# Side-chain changes in a minibinder against UhpA

The surface covered by the binder consisted of an exposed strand and the helices and loops around it, on the transcriptional regulatory protein UhpA from Rhodobacterales.

The target sequence, possibly one domain of the protein, was: MKRLLIADDHLMIGSAMVYLLKQLDPSIHTVSVGSAKAALETVAEGKPFDLVLLDYDMPGTNGIKGMGLIHKDHPEQTVGIISGRTEPHLVKAAIAAGAVGWLPKSMSDEPLLHALRMMAAGGQFVPTDVLAELKSNDDRWDLFSEAEQRVAKQLAQGLSDKEIALSLELEPKTIRNHVRNILRKAGAESRTKFALAFHESR

The starting minibinder, 86 residues long, was: SNRDYRTAWEIVERAYELLKEEGIRMLYFGMNARDGYVELIVRADGLELIASIRLSKGRIRVDVSSSKTGDTESAIRKVRRVLERL

Predicted structure:
């Protein structure tokens, strides 16, 4: 992870995070902004961020809505949520909307760095209480975004990217991007490994 | 044990059940397919520990560590012993 953007309306929190991450890993360039709108503007400036981390409880445009605005124009941007709240239904809503993870603000320094690196690599990082809420095989889809779920279900049936693109009336490039993200989130080495693990719902 | 894991999800699910059986709380989990890599944040004996689980050449490798100095080795060995059953 080389570049991180953090949005929190409490500017002291953003500044403290920049300082902390510089002490833990000086190679990370961290930018802090005060709103979801400022985060979108910063992403639009064209320097890529490995991760955009949005505070959930920002006034006006919360972190989930802010993520939606970023993804409208920058759908490949990796976005995670940070919050003092950890309710599983909020975490699941963020994941469904496209977040790669949810970080509690109370996380210790070294675990925080590990979580940020995981999310920046496109992997998923979430509180375990989300697992306790997954009470059936069908609930495992809840850890993919709604867009990814449509692709992931056909991927699990063994369809090719071209077949999925035709079925969903989307461009093949869009499907390739979703498949890449789905495999990363599932921790699957290949589409074959993913299909074998997720196939049982036929 | 050497189970045949097809995804990091299967590793996380199994680790959750093994840790729960032993009264070890799993707080957070993360995974990345590119590296065959799972990372857990767990609490054992009042300590927060980082467990890194890597699938390499069909074998699970477990590394358990603490960011705290001091007397952490008992908690680390406890968690490592449980996760080596993966």
């Amino acid at each position: 992870m080389k570049r991180l953007l953090i949005a929190d309306d409490h500017l002291m929190i953003g500044s403290a995070m920049v300082y902390l991450l510089k002490q833990l890993d000086p190679s990370i360039h961290t930018v802090s902004v005060g709103s979801a709108k400022a985060a979108l503007e910063t992403v639009a400036e064209g320097k890529p961020f490995d991760l955009v981390l949005l505070d959930y409880d920002m006034p006006g445009t919360n972190g989930i809505k802010g993520m939606g605005l970023i993804h409208k124009d920058h759908p490949e941007q990796t976005v995670g949520i940070i919050s003092g709240r950890t309710e599983p239904h909020l975490v699941k809503a963020a994941i469904a909307a496209g977040a790669v993870g949810w970080l509690p603000k109370s996380m210790s320094d070294e675990p925080l760095l590990h979580a940020l690196r995981m999310m920046a690599a496109g992997g998923q990082f979430v509180p375990t209480d989300v697992l306790a809420e997954l009470k059936s095989n069908d609930d495992r889809w809840d850890l993919f975004s709604e867009a990814e779920q449509r692709v992931a279900k056909q991927l699990a049936q063994g369809l090719s990217d071209k077949e999925i693109a035709l079925s969903l009336e989307l461009e093949p490039k869009t499907i390739r991007n979703h498949v890449r993200n789905i495999l990363r989130k599932a921790g699957a080495e290949s589409r074959t490994k993913f299909a074998l693990a997720f196939h049982e719902s036929r | 044990s050497n189970r045949d894991y097809r995804t990091a999800w299967e590793i996380v699910e199994r680790a959750y059940e093994l840790l729960k059986e032993e009264g070890i709380r799993m707080l957070y989990f993360g995974m990345n397919a590119r590296d065959g890599y799972v990372e857990l944040i767990v609490r054992a004996d009042g300590l927060e520990l980082i467990a890194s689980i890597r699938l390499s050449k069909g074998r699970i490798r477990v590394d358990v560590s603490s960011s705290k100095t001091g007397d952490t080795e008992s908690a680390i060995r406890k968690v490592r012993r449980v996760l080596e059953r993966l």

The binder's first strand paired with the target backbone along Q124 to T128. Its other strands faced target P111, H114 and M118, while its first helix lay against target L131 and A186. All structures and effects on binding described here came from computational prediction, not from laboratory measurement. Each step made one change to the template, meaning the best design up to that point.

## Step 1: M31I

Binder M31, in the first strand, shared a backbone hydrogen bond with target Q124. Introducing M31I left the predicted affinity essentially unchanged, and the template was retained. Isoleucine kept the bond, which involved no side-chain atoms.

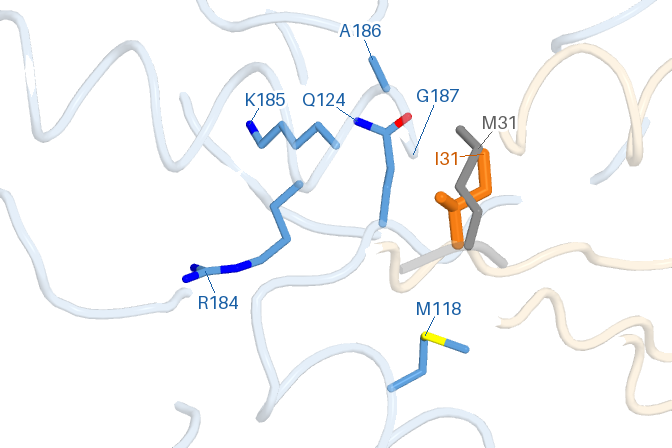
M31I is shown with the old side chain in gray, the new one in orange, and target residues including M118, Q124 and K185 in blue. Only one of the repeated predictions is pictured each time, with dashes for its possible hydrogen bonds; some don't hold up in repeat predictions, and the text doesn't count them.

## Step 2: Y37L

Binder Y37, in the second strand, rested against target M118. The modeled complex suggested that Y37L tightened binding, and the variant became the template. Leucine kept that contact, so a compact aliphatic group may have fitted the methionine better than a bulky phenol.

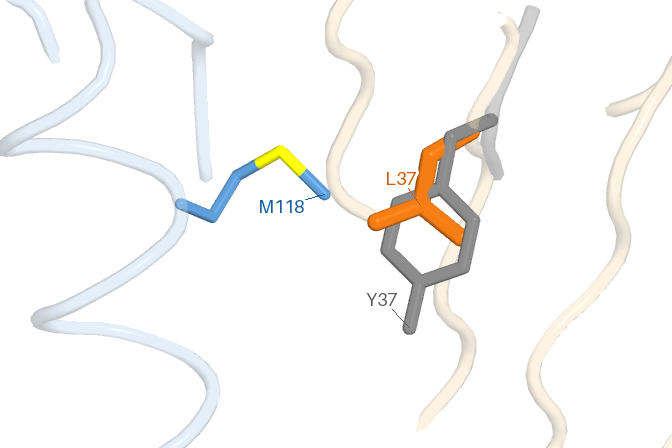
Y37L is shown beside target M118.

## Step 3: N2R

Binder N2, in the N-terminal loop, had no lasting contact with the target. With N2R, the complex was predicted to form about as readily, and the change was set aside. Arginine likewise found no steady partner.

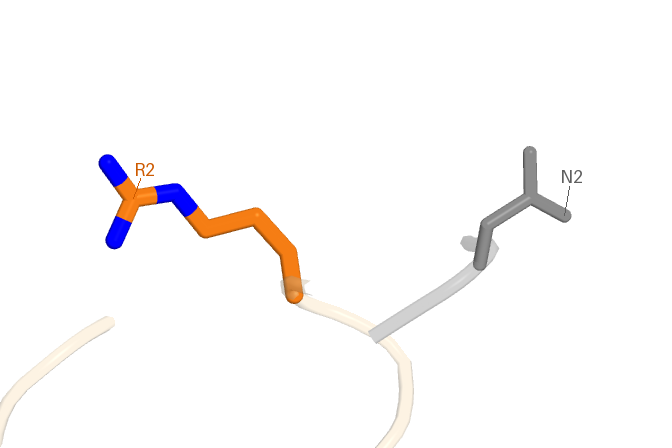
N2R is shown with the old binder laid onto the new pose and no target residue near enough to draw.

## Step 4: E48D

Binder E48, in the third strand, hydrogen-bonded to target S108. In predicted binding, E48D tied with the template and was not adopted. The shorter aspartate lost the bond, which suggested that it had contributed little.

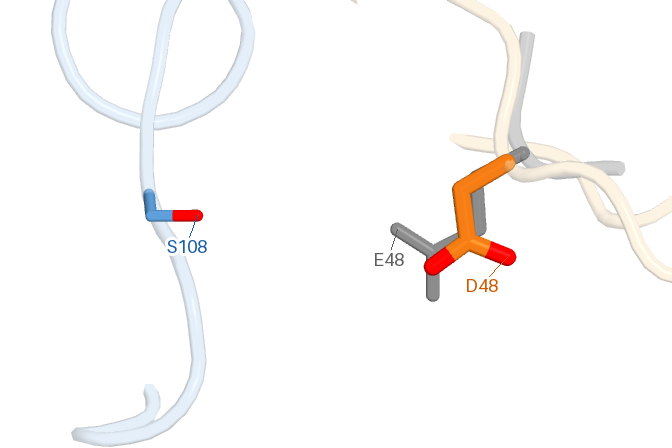
E48D is shown near target S108.

## Step 5: F29T

Binder F29, in the first strand, paired with the backbone of target V126 and lay against V126, T128 and L131. Introducing F29T left the computed affinity about the same, so phenylalanine stayed. Threonine preserved the pairing and the L131 contact, and its new hydrogen bond to T128 may have offset the lost packing.

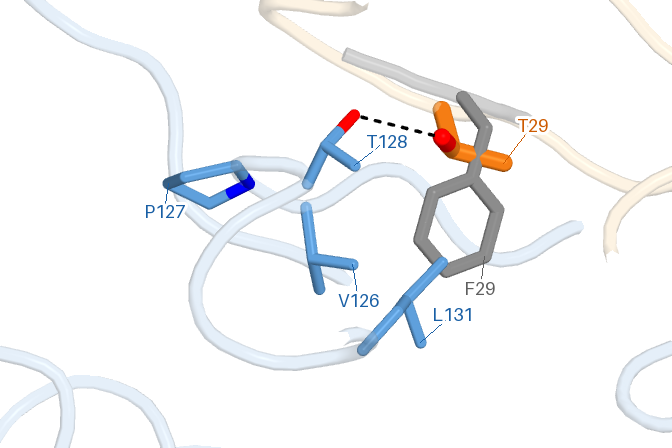
F29T is shown with target V126, P127, T128 and L131.

## Step 6: M31E

Binder M31, still bonded to the backbone of target Q124, was next replaced by glutamate. The model indicated that M31E loosened binding, and it was discarded. The backbone bond survived, although binder R6 lost its hold on target L196 and binder T7 left target A188. The local contacts did not explain the result; since isoleucine was tolerated, the cost may have come from partly burying a charge.

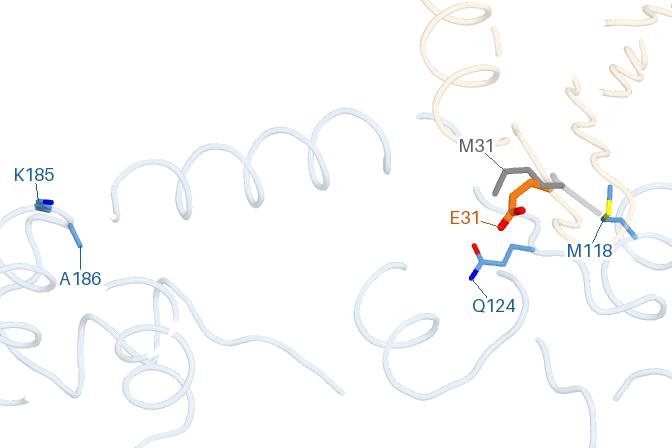
M31E is shown with target M118, Q124, K185 and A186.

## Step 7: S66N

Binder S66, in a loop, only grazed target E110. After S66N, the complex was expected to form about as readily, and the template stood. Asparagine remained just as peripheral, probably too far out to matter.

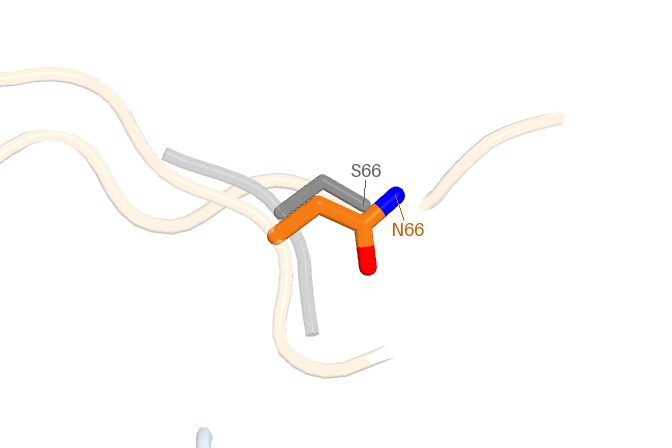
S66N is shown with no target residue close enough to draw.

## Step 8: I50A

Binder I50, in the third strand, contacted target E110, P111 and H114. Predicted binding gave neither I50A nor the template an advantage, and isoleucine was kept. Alanine reached only H114, implying that the other packing was dispensable in this setting.

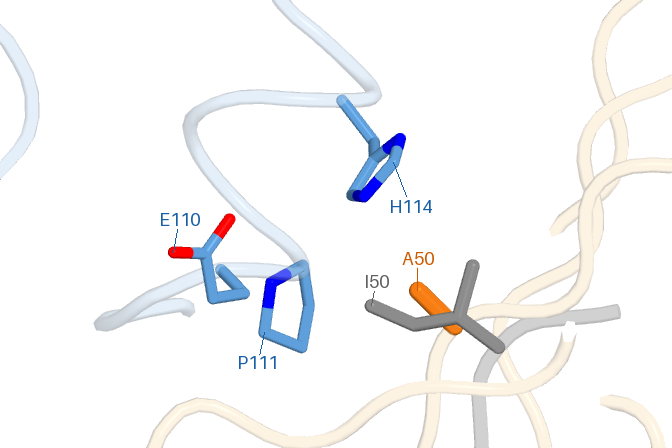
I50A is shown with target E110, P111 and H114.

## Step 9: G30A

Binder G30, in the first strand, made only glancing contact with target M118, Q124 and F125. Introducing G30A decreased the predicted affinity, so glycine remained. The added methyl group pressed against M118 and F125, while binder Y28 lost contact with target V126 and binder N32 lost a hydrogen bond to the backbone of target A121. Although contacts also formed elsewhere, the methyl probably crowded a strand that needed to lie close to the target.

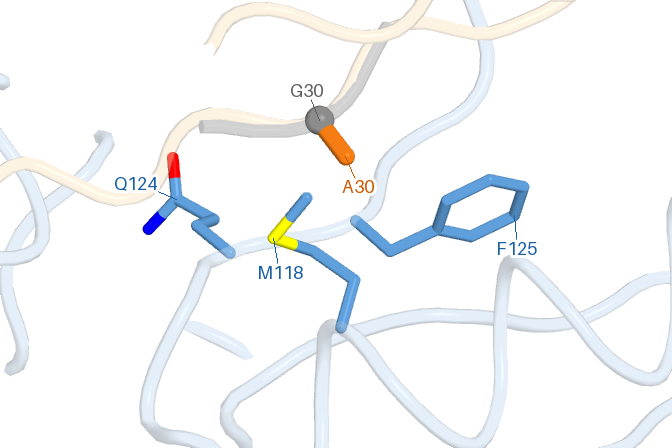
G30A is shown with target M118, Q124 and F125.

## Step 10: Y16R

Binder Y16, in the first helix, covered target T128 and L131. The modeled complex pointed to looser binding with Y16R, which was dropped. Arginine retained only the L131 contact, and its flexible, charged side chain presumably covered this uncharged patch less well than a ring.

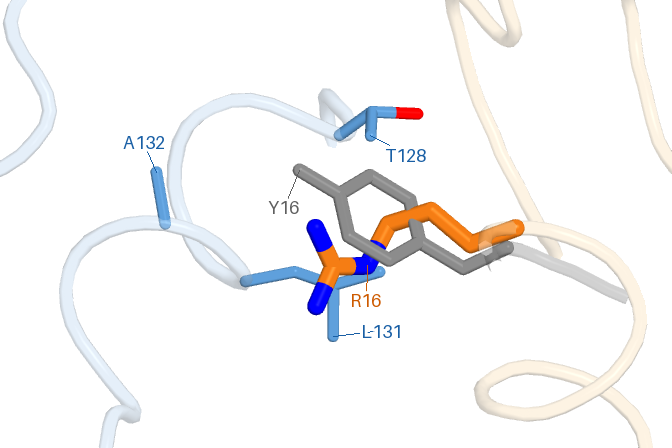
Y16R is shown with target T128, L131 and A132.

## Step 11: E39L

Binder E39, in the second strand, hydrogen-bonded to target H114 and leaned on both H114 and M118. With E39L, the complex was predicted to form more readily, and the change entered the template. Leucine gave up the hydrogen bond and settled against target H114 and F125. This largely nonpolar site probably suited a hydrocarbon better than a carboxylate, which is costly to remove from water.

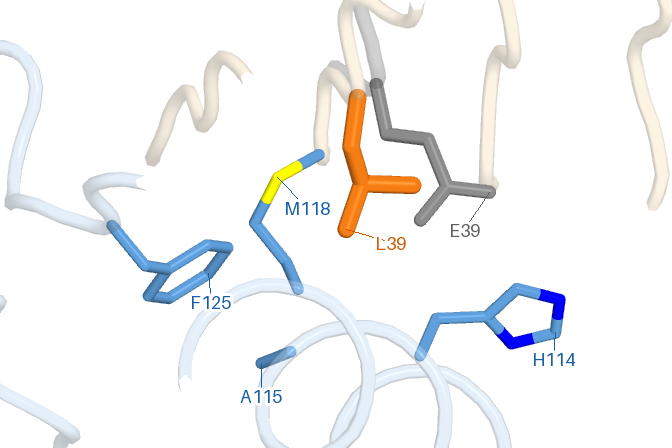
E39L is shown with target H114, A115, M118 and F125.

## Step 12: Y28E

Binder Y28, in the first strand, touched target P104, M107, F125, V126 and P127, and its backbone hydrogen-bonded to T128. In predicted binding, Y28E held a large advantage over the template and was carried forward. Glutamate kept all these contacts except M107. Elsewhere, binder E13 gained a salt bridge with target R140, binder F29 reached target V130, and binder R6 met target A197. Replacing the ring may have let the binder seat differently, although the local contacts alone did not account for so large a gain.

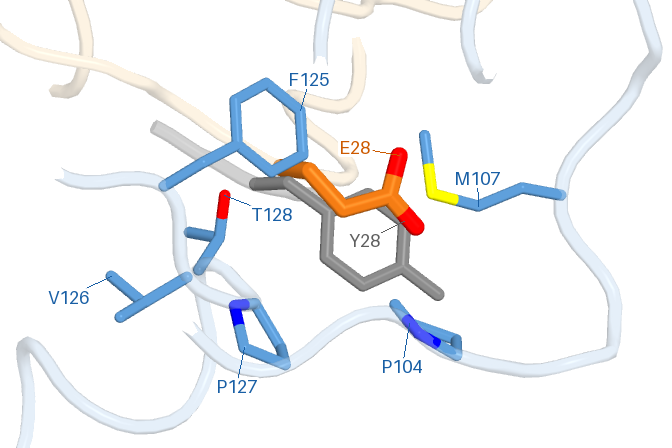
Y28E is shown with target P104, M107 and F125 through T128.

## Step 13: R34K

Binder R34, in a loop, donated a hydrogen bond to the backbone of target A121. Introducing R34K left the modeled affinity much as it was, and arginine stayed. Lysine lost the bond and merely brushed target E189, so the bond appeared to be of little value.

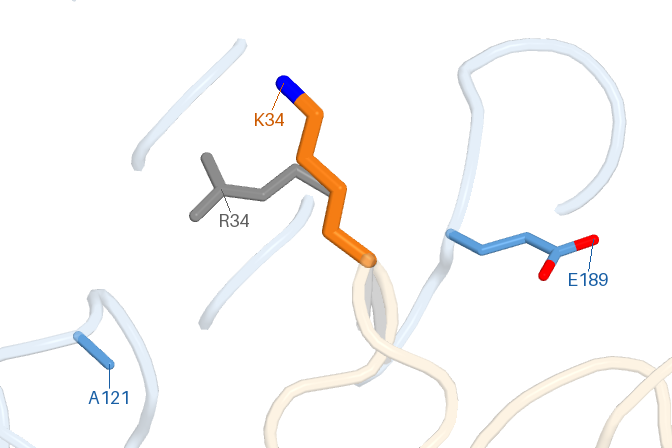
R34K is shown with target A121 and E189.

## Step 14: W9Y

Binder W9, in the first helix, nestled among target L131, L134, R140 and A186 and hydrogen-bonded to the backbone of K185. The model suggested that W9Y weakened binding, and it was not kept. Tyrosine contacted L131, L134, R140 and L143 but lost both A186 and the hydrogen bond. The larger indole was probably better shaped to span this pocket while reaching the backbone.

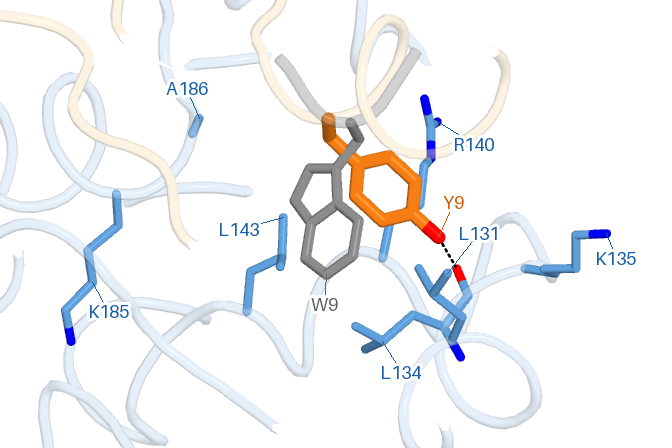
W9Y is shown with target residues including L131, L134, R140, L143, K185 and A186.

## Step 15: E13I

Binder E13, one helical turn further along, formed the salt bridge with target R140. Upon the change to isoleucine, the complex was predicted to form less readily, and the template was retained. I13 could not pair with the arginine and scarcely reached target L131, while binder W9 lost its contacts with target K185 and A186. The salt bridge may therefore also have helped to position the tryptophan.

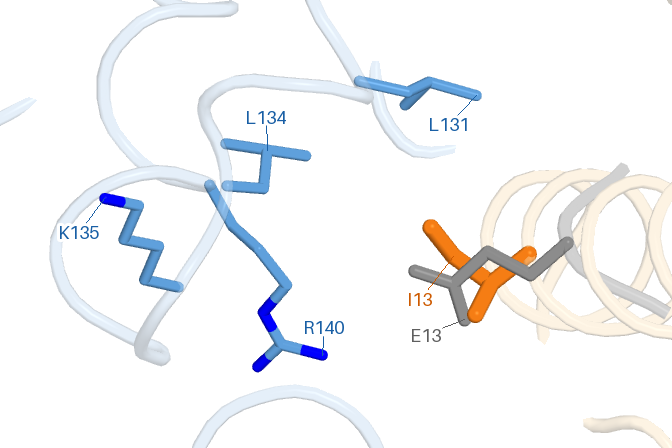
E13I is shown with target L131, L134, K135 and R140.

## Step 16: G30V

Binder G30, still lightly touching target M118, Q124 and F125, was changed to valine. Against G30V, the template had a large advantage in predicted binding and remained in place. The variant could not be placed reliably on the target, so its contacts were unknown. A greater penalty for branched valine than for alanine was consistent with a lack of room.

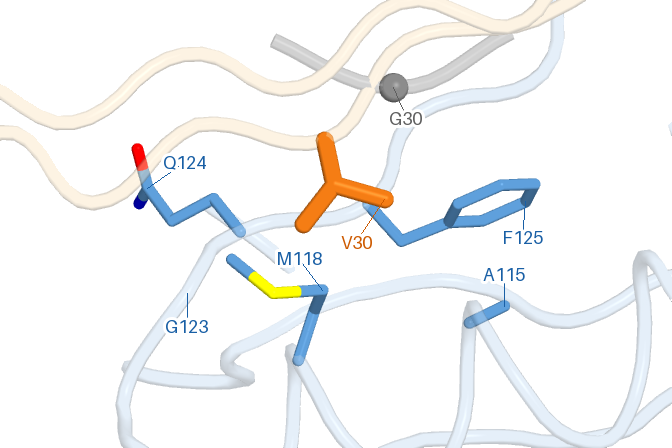
G30V is shown with target A115, M118, G123, Q124 and F125.

## The design with Y28E, Y37L and E39L

The best design overall carried Y37L, E39L and Y28E. It was predicted to bind far better than the starting minibinder, and its interface was modeled with confidence.

Its sequence was: SNRDYRTAWEIVERAYELLKEEGIRMLEFGMNARDGLVLLIVRADGLELIASIRLSKGRIRVDVSSSKTGDTESAIRKVRRVLERL

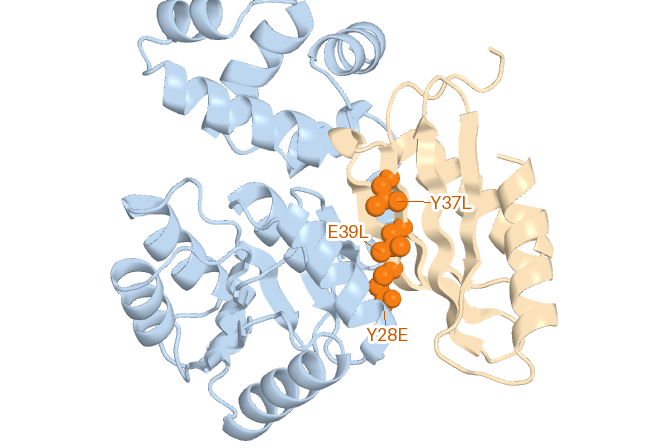
The whole final complex is shown with the target in pale blue, the binder in pale orange, and side chains that differ from the start as orange spheres.

## What the predictions favored on this surface

The predictions favored a binder whose first strand paired closely with target Q124, V126 and T128, through the backbone of binder positions 31, 29 and 27. Within that strand, glycine was preferred at 30, methionine or isoleucine served at 31, and either phenylalanine or threonine at 29. Glutamate was much preferred to tyrosine at 28, though whether size or charge mattered more was unresolved.

On one side of the strand, leucines at binder positions 37 and 39 suited the patch around target H114 and M118. On the other, the binder's helix did best with tryptophan at 9 between target L131 and A186, glutamate at 13 opposite target R140, and tyrosine at 16 over target T128 and L131. The changes tried at binder positions 2, 34, 48, 50 and 66 made little predicted difference, even where a hydrogen bond was lost.

The models argued against adding bulk at binder position 30 above all, and also against glutamate at 31, arginine at 16, a smaller ring at 9, and removal of the acidic side chain at 13.